# Reading an antibody interface on a Cubilin CUB domain

Target, a CUB domain of the Drosophila melanogaster Cubilin homolog: CGGVHTRSGDHIRLPVHDDSYAGEATCYWVIMAPANKAIRLHWNSFSLENAVDCIYDYLEIYDSLGAQVNDERSKPLAKYCGNSVPEDLLSHSRQLVLKFVSDYSESDGGFDLTYTFE

Starting antibody Fv: VH: EVQLVESGGGLVQPGRSLRLSCTASGFTFSDYSFSWVRQAPGKGLEWVAEILSEEFEYHTEYAESVKGRFTISRDDSKSIVYLQMNSLRTEDTALYYCTRVKQYTDEGSLLYYDAMDVWGKGTTVTVSS VL: DIQMTQSPSSVSASVGDRVTITCRASQSVGYYLNWYQQKPGKAPKLLIYAASSLHSGVPSRFSGSGSGTDFTLTISSLQPEDFASYFCQQDTLYGVTFGGGTKVEME

A model of the two together, with the target as the first chain:
């Protein structure tokens, strides 16, 4: 899971082939826009295990101008779990890092998003 | 040996056109993005244009000062980057450098950082009546 | 539309001196800040990328620091080959912009 994404309009999906995502996973996606472009995320579907404060399964979005993934002093631009489809998100930079974490317990359908550069 | 060699500079009158070439050698051309950076006599550096690698669908961007007048392009089969400069103005007078843009990955943050790690010697463009 | 302001515009220094050059961005550029060295009559060379990472082959007397809007290039002990102009450069959704440069010259 994970990868580097550079082509506007492509999808990021988890899982790619199965009905539900794997437990005990940590996946990273990097989205790279050209100079002078921000990144818009649009979720086509979203369903992760729900929990208070998203402590079990979650997707975090890190904007490269405001935060760095895996830096305890940084806060993500957004953190999602549950099965409500998020609203569109516009980056403040030309690079986003998406971090997905699942625990050993209940898995769900995952997510599908499309990103564009604007 | 990694090399970028610019050519095609010269003296031209305002309103005329000129095409610069940048021939690359010593590395896999298709893996890299390229840019043009210019330096007016006695002045600092000014980014002009970029063209990204195939991975980024050869996307191009331009400085506002040249948008609509200059076109960057590349021919990966020949390992050449071009800068077509139309409607030249006296303020376009400069030494024009071709640069290779390298992506650096920080493994901890997973962020990618671009920097111009190889520069040519430049080719001089003089726009004068 | 981001402005990169370097200071000082020039500095006179002697071999062995500690030289500090600053670069200020009009808006946050995170860690997307590079430093280049340009010797008279030569093309620029990359020194530092990602604010603080030394490019291969660059002597350890060069260091970079900062994030966001305020950045510093330091030469801990100036050598004869370090008399040159130094440029910062940002690369963000605000485009690609160089600072105006700092000339380090012999006192």
């Amino acid at each position: 899971c994970g990868g580097v994404h550079t082509r506007s309009g492509d999808h990021i999906r988890l899982p790619v082939h199965d009905d539900s995502y794997a437990g005990e996973a940590t996946c990273y996606w990097v989205i790279m826009a050209p100079a002078n472009k921000a990144i818009r995320l649009h979720w086509n579907s979203f369903s992760l295990e729900n929990a208070v404060d998203c402590i079990y399964d979650y997707l975090e979005i890190y904007d490269s101008l405001g935060a760095q993934v895996n830096d305890e002093r940084s806060k993500p631009l957004a953190k999602y779990c549950g099965n409500s489809v998020p609203e569109d998100l516009l980056s403040h930079s030309r690079q986003l890092v998406l971090k997905f974490v699942s625990d050993y317990s209940e898995s769900d359908g995952g997510f599908d998003l499309t990103y564009t550069f604007e | 040996e990694v090399q970028l060699v610019e050519s095609g500079g010269g003296l031209v009158q305002p309103g005329r056109s000129l095409r610069l070439s940048c021939t690359a050698s010593g590395f896999t051309f298709s893996d890299y993005s390229f840019s043009w950076v210019r330096q007016a006599p006695g002045k600092g550096l000014e980014w002009v244009a970029e063209i990204l690698s195939e991975e980024f669908e050869y996307h191009t961007e331009y400085a506002e000062s040249v948008k609509g007048r200059f076109t960057i392009s590349r021919d990966d089969s020949k390992s050449i980057v071009y800068l077509q400069m139309n409607s030249l103005r006296t303020e376009d007078t400069a030494l024009y450098y071709c640069t290779r843009v390298k992506q650096y990955t920080d493994e901890g943050s997973l962020l990618y950082y671009d920097a111009m790690d190889v520069w040519g010697k430049g080719t001089t463009v003089t726009v004068s009546s | 539309d981001i402005q990169m302001t370097q200071s000082p515009s020039s500095v006179s220094a002697s071999v062995g001196d500690r030289v500090t050059i600053t670069c200020r961005a009009s808006q946050s550029v995170g860690y997307y800040l590079n430093w280049y060295q340009q010797k008279p009559g030569k093309a620029p060379k990359l020194l530092i990328y990602a604010a603080s990472s030394l490019h291969s082959g660059v002597p350890s007397r060069f260091s970079g620091s900062g994030s966001g809007t305020d950045f510093t290039l330091t030469i801990s002990s100036l050598q004869p080959e370090d008399f040159a102009s130094y440029f910062c450069q940002q690369d963000t959704l605000y485009g690609v912009t160089f600072g105006g440069g700092t000339k380090v010259e012999m006192e």

In the starting model, CDR-H3 lies across target strands bearing Tyr28, Val30, Met32 and Gln95. CDR-H2 meets target Thr6, Arg7 and Pro34, while VL covers the target loops around Ser64 and Arg94.

Binder positions carry a VH or VL label; all other residues are the target's. Numbering runs sequentially along each chain, not by an antibody scheme. Every structure and outcome here is computed by a predictive model, not measured in an assay. Each step modifies the current lead, initially the starting Fv.

## Step 1

VH Tyr112 rests on Val4, Val30 and Met32, VL Tyr31 grazes Gln68, and VL Leu93 meets His92 and Ser93. What do VH Y112F, VL Y31H and VL L93A do?

Prediction: Together they are harmless but no better, so the current lead stays. VH Phe112 keeps the same contacts, including a backbone hydrogen bond to Gln95, suggesting the hydroxyl is dispensable. VL Ala93 touches Ala38 and Ser93.

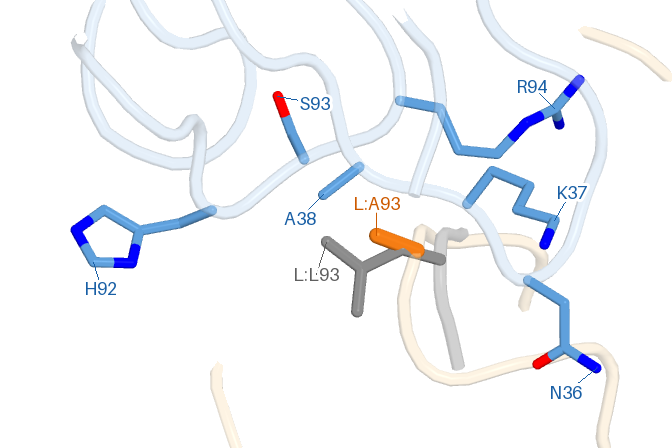
VL L93A, old side chain gray and new orange, with target Ala38, His92 and Ser93 in blue. Dashes in these pictures mark polar contacts in a single prediction; the text follows the consensus of the predictions, so the two can differ.

## Step 2

VH Glu57 pairs with Arg7, VH Ser109 touches Gln68, VH Leu110 nestles among Tyr28, Val69 and Val97, and VL Val29 brushes Leu65. How do VH E57D, VH S109T, VH L110G and VL V29I fare?

Prediction: The modelled interaction gets far weaker, with no reliable placement. Stripping the leucine from a hydrophobic patch is a plausible cause, though it is not tested alone.

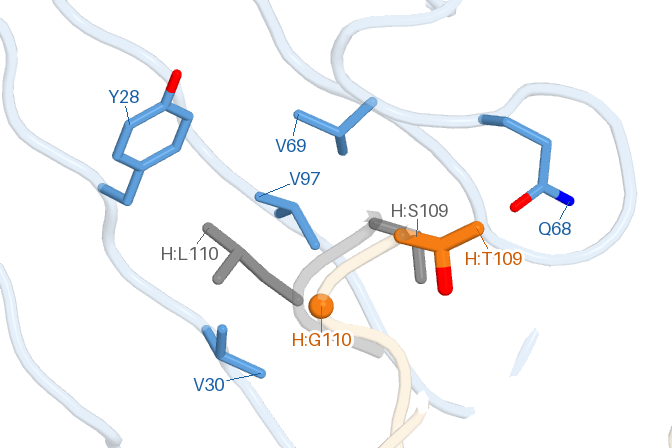
VH S109T and VH L110G with target Tyr28, Gln68, Val69 and Val97.

## Step 3

VH Gly108 skims Val69 and Asn70, VH Leu111 lies against Ser64 and Gln95, and VL Leu93 meets His92 and Ser93. What about polar replacements: VH G108S, VH L111N and VL L93Q?

Prediction: Expected affinity hardly moves, and none is kept. VH Asn111 hydrogen-bonds to Ser64 and VL Gln93 to the His92 backbone, perhaps offsetting lost packing.

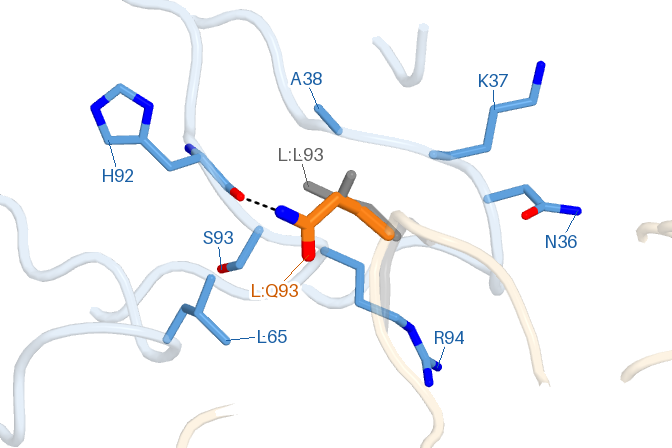
VL L93Q beside target His92 and Ser93.

## Step 4

VH Leu52 touches Pro34, VH Glu55 meets Thr6 through packing and a backbone hydrogen bond, and VH Thr105 has no lasting target contact. What follows from VH L52E, VH E55I and VH T105F?

Prediction: This design comes out far ahead and becomes the current lead. VH Glu52 still touches Pro34, and adds a salt bridge to Arg94 and a hydrogen bond to the Ala35 backbone. VH Phe56 and VH His59 also gain contacts along that loop, while those with Arg7 disappear. VH Ile55 rests on Thr6, and VH Phe105 finds no steady partner. Better anchoring of CDR-H2 probably explains the gain, but no single substitution can be credited.

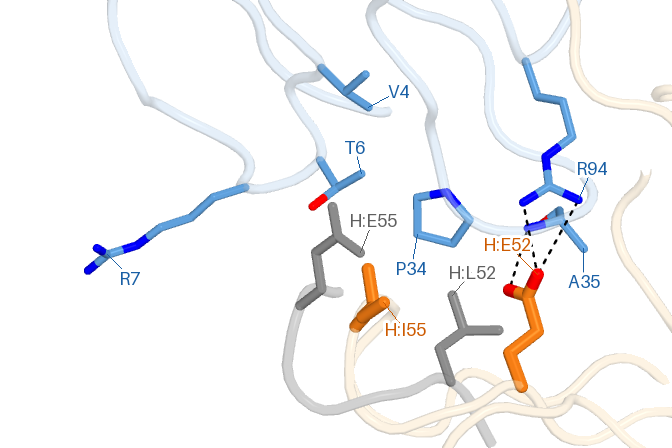
VH L52E and VH E55I with target Thr6, Pro34, Ala35 and Arg94.

## Step 5

VH Glu54 now lacks a stable contact, VH Leu111 meets Ser64 and Gln95, and VH Tyr112 covers Val30 and Met32. VL Tyr32 hydrogen-bonds to Ser64 and Gln95 and touches Leu65. Where do VH E54K, VH L111I, VH Y112F and VL Y32H take the design?

Prediction: The set is expected to enhance affinity, and all four substitutions enter the current lead. The VH replacements have the same partners as before, while VL His32 retains only the Ser64 hydrogen bond. These contacts do not explain the improvement.

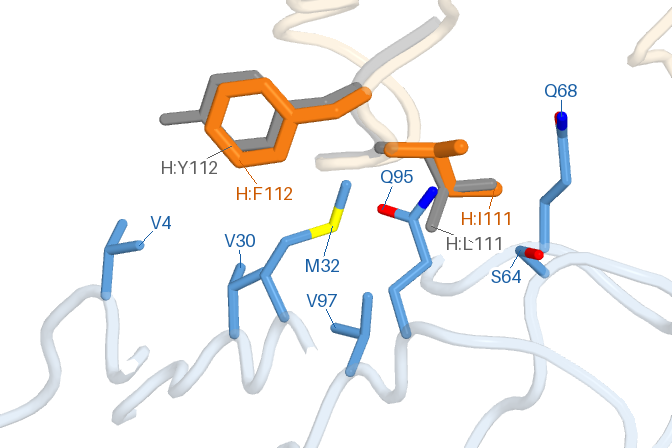
VH Y112F and VH L111I with target Val30, Met32, Ser64 and Gln95.

## Step 6

VH Glu52 links Ala35 and Arg94, and VH Leu110 occupies the Tyr28 patch. VL Gly30 grazes Ser64 and Leu65, as VL Tyr94 does Asn36. What happens with VH E52D, VH L110D, VL G30R and VL Y94N?

Prediction: The variant falls far behind, and its position on the target is uncertain. Aspartate may be too short at VH 52 and costly to bury among nonpolar side chains at VH 110.

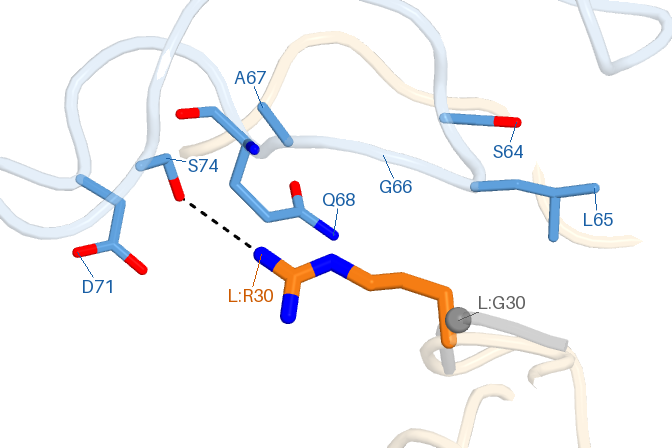
VL G30R near target Ser64, Leu65 and Asp71.

## Step 7

VH Ser109 touches Gln68, VH Phe112 covers Val30 and Met32, and VL His32 hydrogen-bonds to Ser64. How does the interface respond to VH S109T, VH F112L and VL H32F?

Prediction: The modelled interaction gets weaker. VH Thr109 keeps Gln68, but VH Leu112 misses Val30, and VL Phe32 leans on Ser64 and Leu65 without a hydrogen bond. VH Tyr113 also loses its bond to Gln68. Reduced strand coverage and missing polar contacts may both contribute.

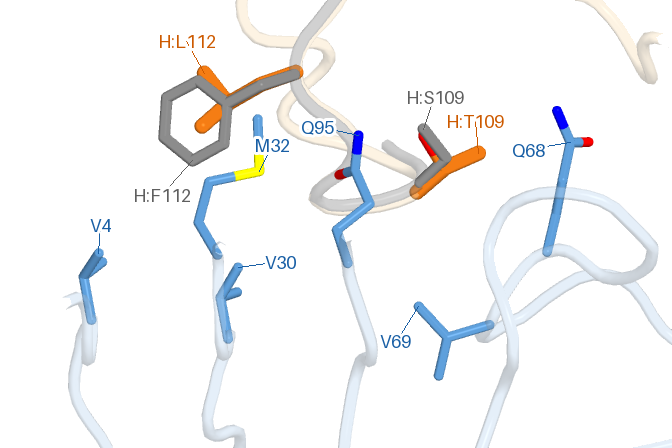
VH F112L and VH S109T with target Val30, Met32 and Gln68.

## Step 8

VH Phe56 spans Thr6 and Met32 through Pro34, VH Ser109 and VL Tyr31 touch Gln68, and VL Gly30 skims Leu65. What comes of VH F56M, VH S109H, VL G30I and VL Y31S?

Prediction: Affinity is expected to drop sharply. VH Met56 keeps the ring's partners, VH His109 hydrogen-bonds to Gln68, and VL Ile30 reaches Leu65. However, VL Ser31 leaves Gln68, VH Glu52 loses packing, and VL His32 loses its hydrogen bond. Those losses may outweigh the additions.

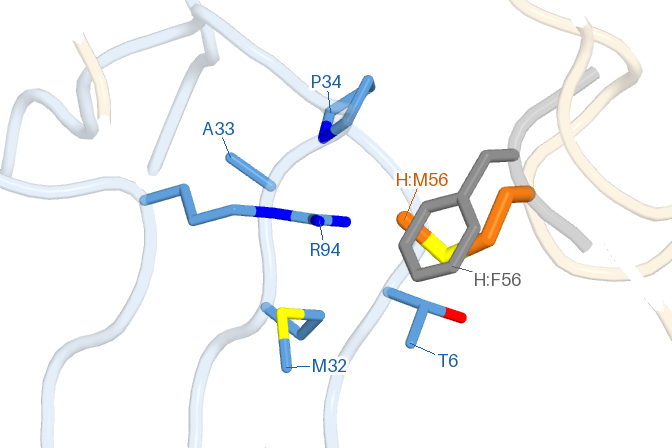
VH F56M with target Thr6, Met32, Ala33 and Pro34.

## Step 9

VH Leu110 contacts Tyr28, Val69 and Val97. VL Ser28 and VL Gly30 brush Leu65, and VL Gly95 brushes Asn36. What do VH L110V, VL S28R, VL G30Q and VL G95D change?

Prediction: The combination is predicted to be harmful. VL Arg28 and VL Gln30 hydrogen-bond to the backbone at Leu65 and Gly66, respectively, yet VL His32 releases Ser64 and VL Asp95 has no steady partner. VH Val110 keeps the same neighbours but, being shorter, may fit them less snugly.

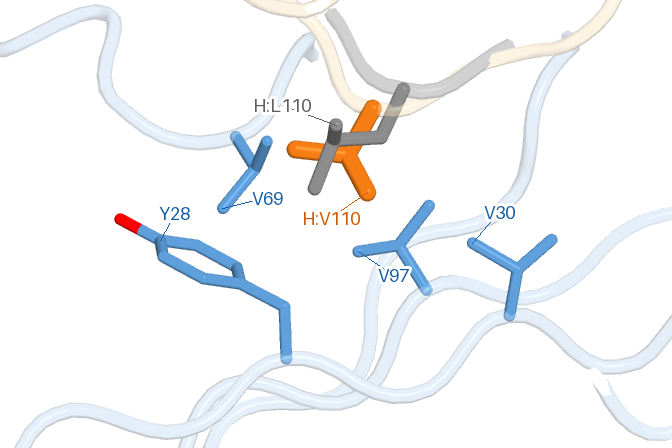
VH L110V among target Tyr28, Val30, Val69 and Val97.

## Step 10

VH Glu52 engages Pro34, Ala35 and Arg94, and VL Ser28 grazes Leu65. VL Leu93 now lies between Asn36 to Ala38 and His92 to Arg94. How do VH E52Y, VL S28V and VL L93S compare?

Prediction: They land far behind the current lead. VH Tyr52 keeps the Ala35 hydrogen bond but cannot form the salt bridge. VL Ser93 bonds to the His92 backbone while covering less surface, and VL Val28 stays peripheral. Lost charge pairing and packing are likely causes, even though VL Asp91 picks up Arg94.

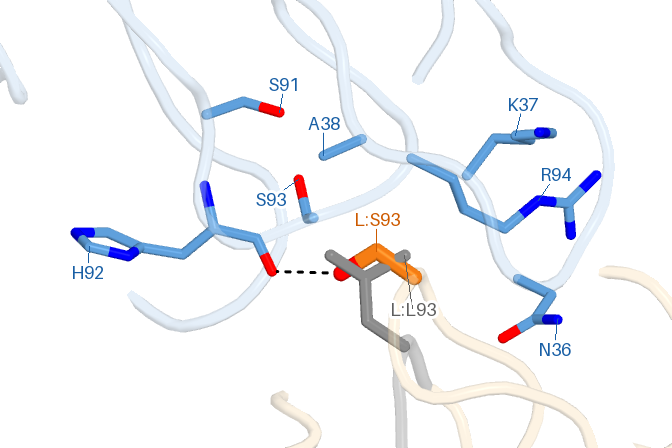
VL L93S with target Ala38, His92, Ser93 and Arg94.

## Step 11

VH Glu50 skims Ala35, VH Phe56 spans Thr6 and Met32 through Pro34, VH Leu110 sits in the Tyr28 patch, and VL Gly30 grazes Leu65. What results from VH E50Y, VH F56I, VH L110I and VL G30L?

Prediction: Modelled binding is much weaker. VH Tyr50 settles against Ala35, VL Leu30 against Leu65, and VH Ile110 retains the patch. VH Ile56 reaches only Pro34, suggesting that a compact branched side chain cannot cover what the ring does.

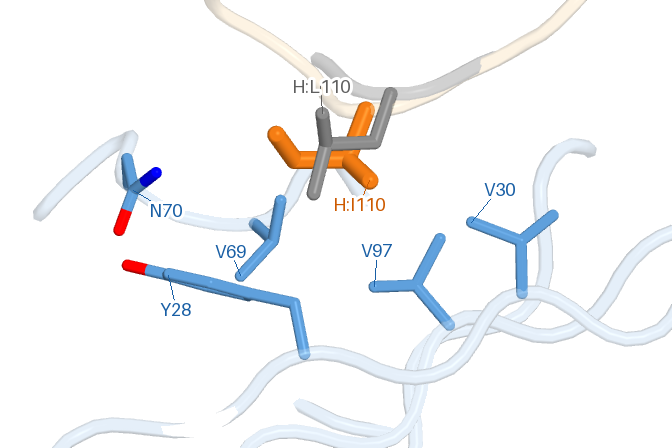
VH L110I with target Tyr28, Val69 and Val97.

## Step 12

VH Val101 has no regular target partner, VH Leu110 meets Tyr28, Val69 and Val97, VH Ile111 meets Ser64 and Gln95, and VL Tyr31 touches Gln68. What about VH V101I, VH L110I, VH I111L and VL Y31N?

Prediction: These are expected to reduce affinity. VH Ile101 and VH Ile110 change no partners, VH Leu111 adds Val97, and VL Asn31 scarcely reaches Gln68. The missing tyrosine ring or altered branching at VH 110 could be responsible.

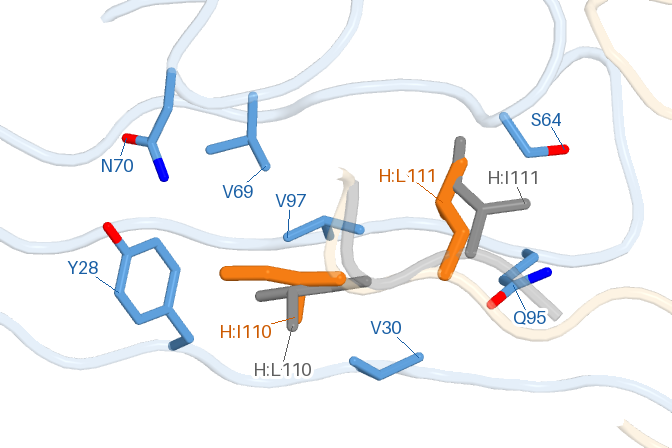
VH L110I and VH I111L with target Tyr28, Ser64, Gln95 and Val97.

## Step 13

VH His59 touches Pro34 and Lys37 and hydrogen-bonds to the Ala35 backbone. VH Phe112 covers Val30 and Met32, while VH Tyr113 hydrogen-bonds to Gln68, which VL Tyr31 also touches. How do VH H59E, VH F112Y, VH Y113T and VL Y31L fare?

Prediction: The computed effect is strongly harmful. VH Glu59 pairs with Lys37 but gives up Ala35, and VH Thr113 loses Gln68, although VL Leu31 keeps it. Those losses are likelier causes than VH Tyr112, which preserves its contacts and appears in earlier leads.

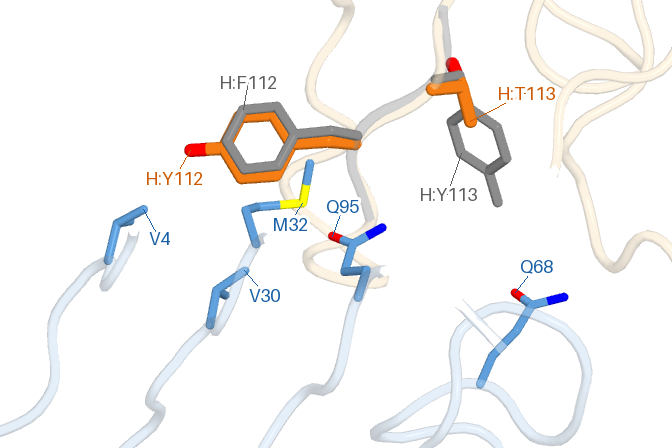
VH F112Y and VH Y113T with target Val30, Met32 and Gln68.

## Step 14

VH Glu52 and VH Phe56 hold the Pro34 region, VL His32 bonds to Ser64, and VL Leu93 bridges the Asn36 and Ser93 loops. What follows from VH E52G, VH F56L, VL H32L and VL L93V?

Prediction: The modelled interaction weakens greatly. VH Gly52 loses steady contact, VH Leu56 keeps only Thr6, VL Leu32 cannot supply the hydrogen bond, and VL Val93 misses Asn36. VH Glu57 regains Arg7, apparently too little to compensate.

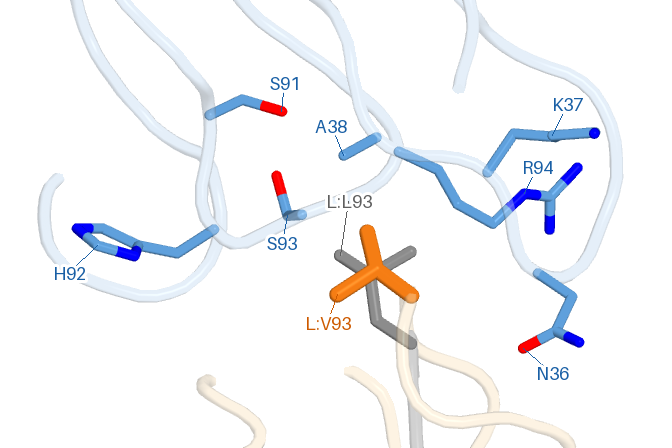
VL L93V with target Asn36, Lys37, His92 and Arg94.

## Step 15

VH Phe112 covers Val30 and Met32, VL Gly30 and VL Thr92 graze Leu65, and VL Leu93 spans the Asn36 and Ser93 loops. What do VH F112T, VL G30M, VL T92K and VL L93Y bring?

Prediction: The design comes out far behind. VL Met30 and VL Lys92 add contacts on the Leu65 loop, but VH Thr112 loses Val30 and VL Tyr93 keeps just Ser93 and Arg94. Extra contact on that loop seems a poor exchange for the established packing.

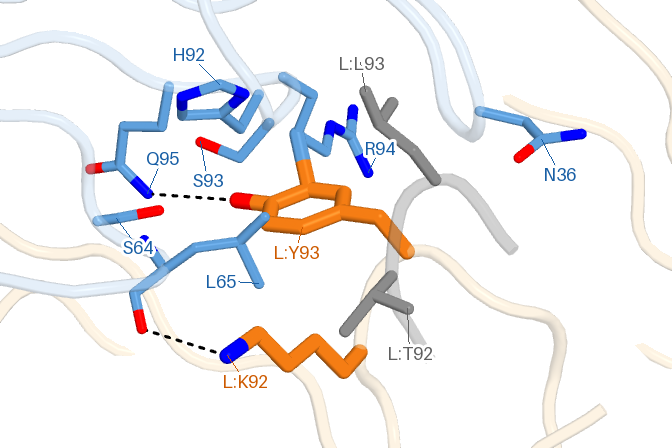
VL L93Y and VL T92K with target Leu65, Ser93 and Arg94.

## Step 16

VH Glu52 pairs with Arg94, VH Phe56 covers Met32 through Pro34, VH Ile111 meets Ser64 and Gln95, and VH Tyr113 bonds to Gln68. What happens with VH E52D, VH F56A, VH I111W and VH Y113R?

Prediction: Expected affinity falls steeply, and the model settles on no trustworthy arrangement. Shortened CDR-H2 side chains and crowding by tryptophan are possible reasons, but there are no contacts to check them against.

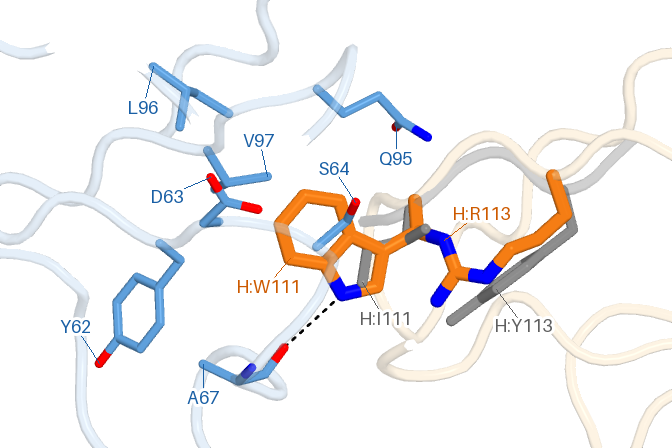
VH I111W and VH Y113R with target Ser64, Gln95 and Val97.

## What this target favors

The best design is the lead from step 5, far ahead of the start in the prediction. It carries L52E, E54K, E55I, T105F, L111I and Y112F in VH, and Y32H in VL.

Final sequence: VH: EVQLVESGGGLVQPGRSLRLSCTASGFTFSDYSFSWVRQAPGKGLEWVAEIESKIFEYHTEYAESVKGRFTISRDDSKSIVYLQMNSLRTEDTALYYCTRVKQYFDEGSLIFYDAMDVWGKGTTVTVSS VL: DIQMTQSPSSVSASVGDRVTITCRASQSVGYHLNWYQQKPGKAPKLLIYAASSLHSGVPSRFSGSGSGTDFTLTISSLQPEDFASYFCQQDTLYGVTFGGGTKVEME

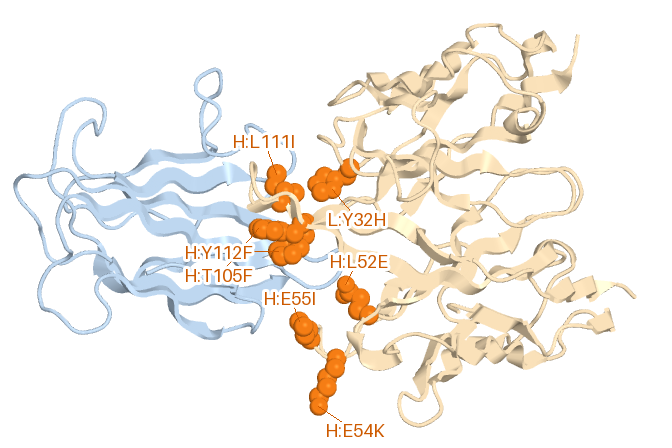
The whole final complex, target pale blue and binder pale orange, with side chains that differ from the start as orange spheres.

Because substitutions always come in groups, preferences at individual positions are inferences. In CDR-H2, the predictions favor glutamate at VH 52 to reach Arg94 and the Ala35 backbone, phenylalanine at VH 56 over Met32 through Pro34, and histidine at VH 59 bonding to Ala35.

In CDR-H3, they favor leucine at VH 110 against Tyr28, Val69 and Val97, a medium-sized side chain at VH 111, and an aromatic ring at VH 112 over Val30 and Met32. Polar contacts surround this hydrophobic core: VH Tyr113 with Gln68, VH Asp114 with Arg94, and VL His32 with Ser64. VL Tyr31 and VL Leu93 add packing, although the starting design tolerates alanine or glutamine at VL 93.

The predictions argue against shrinking or charging VH 110, replacing the VH 52 glutamate, removing the rings at VH 56 and VH 112, or trading these anchors for more contact around Leu65.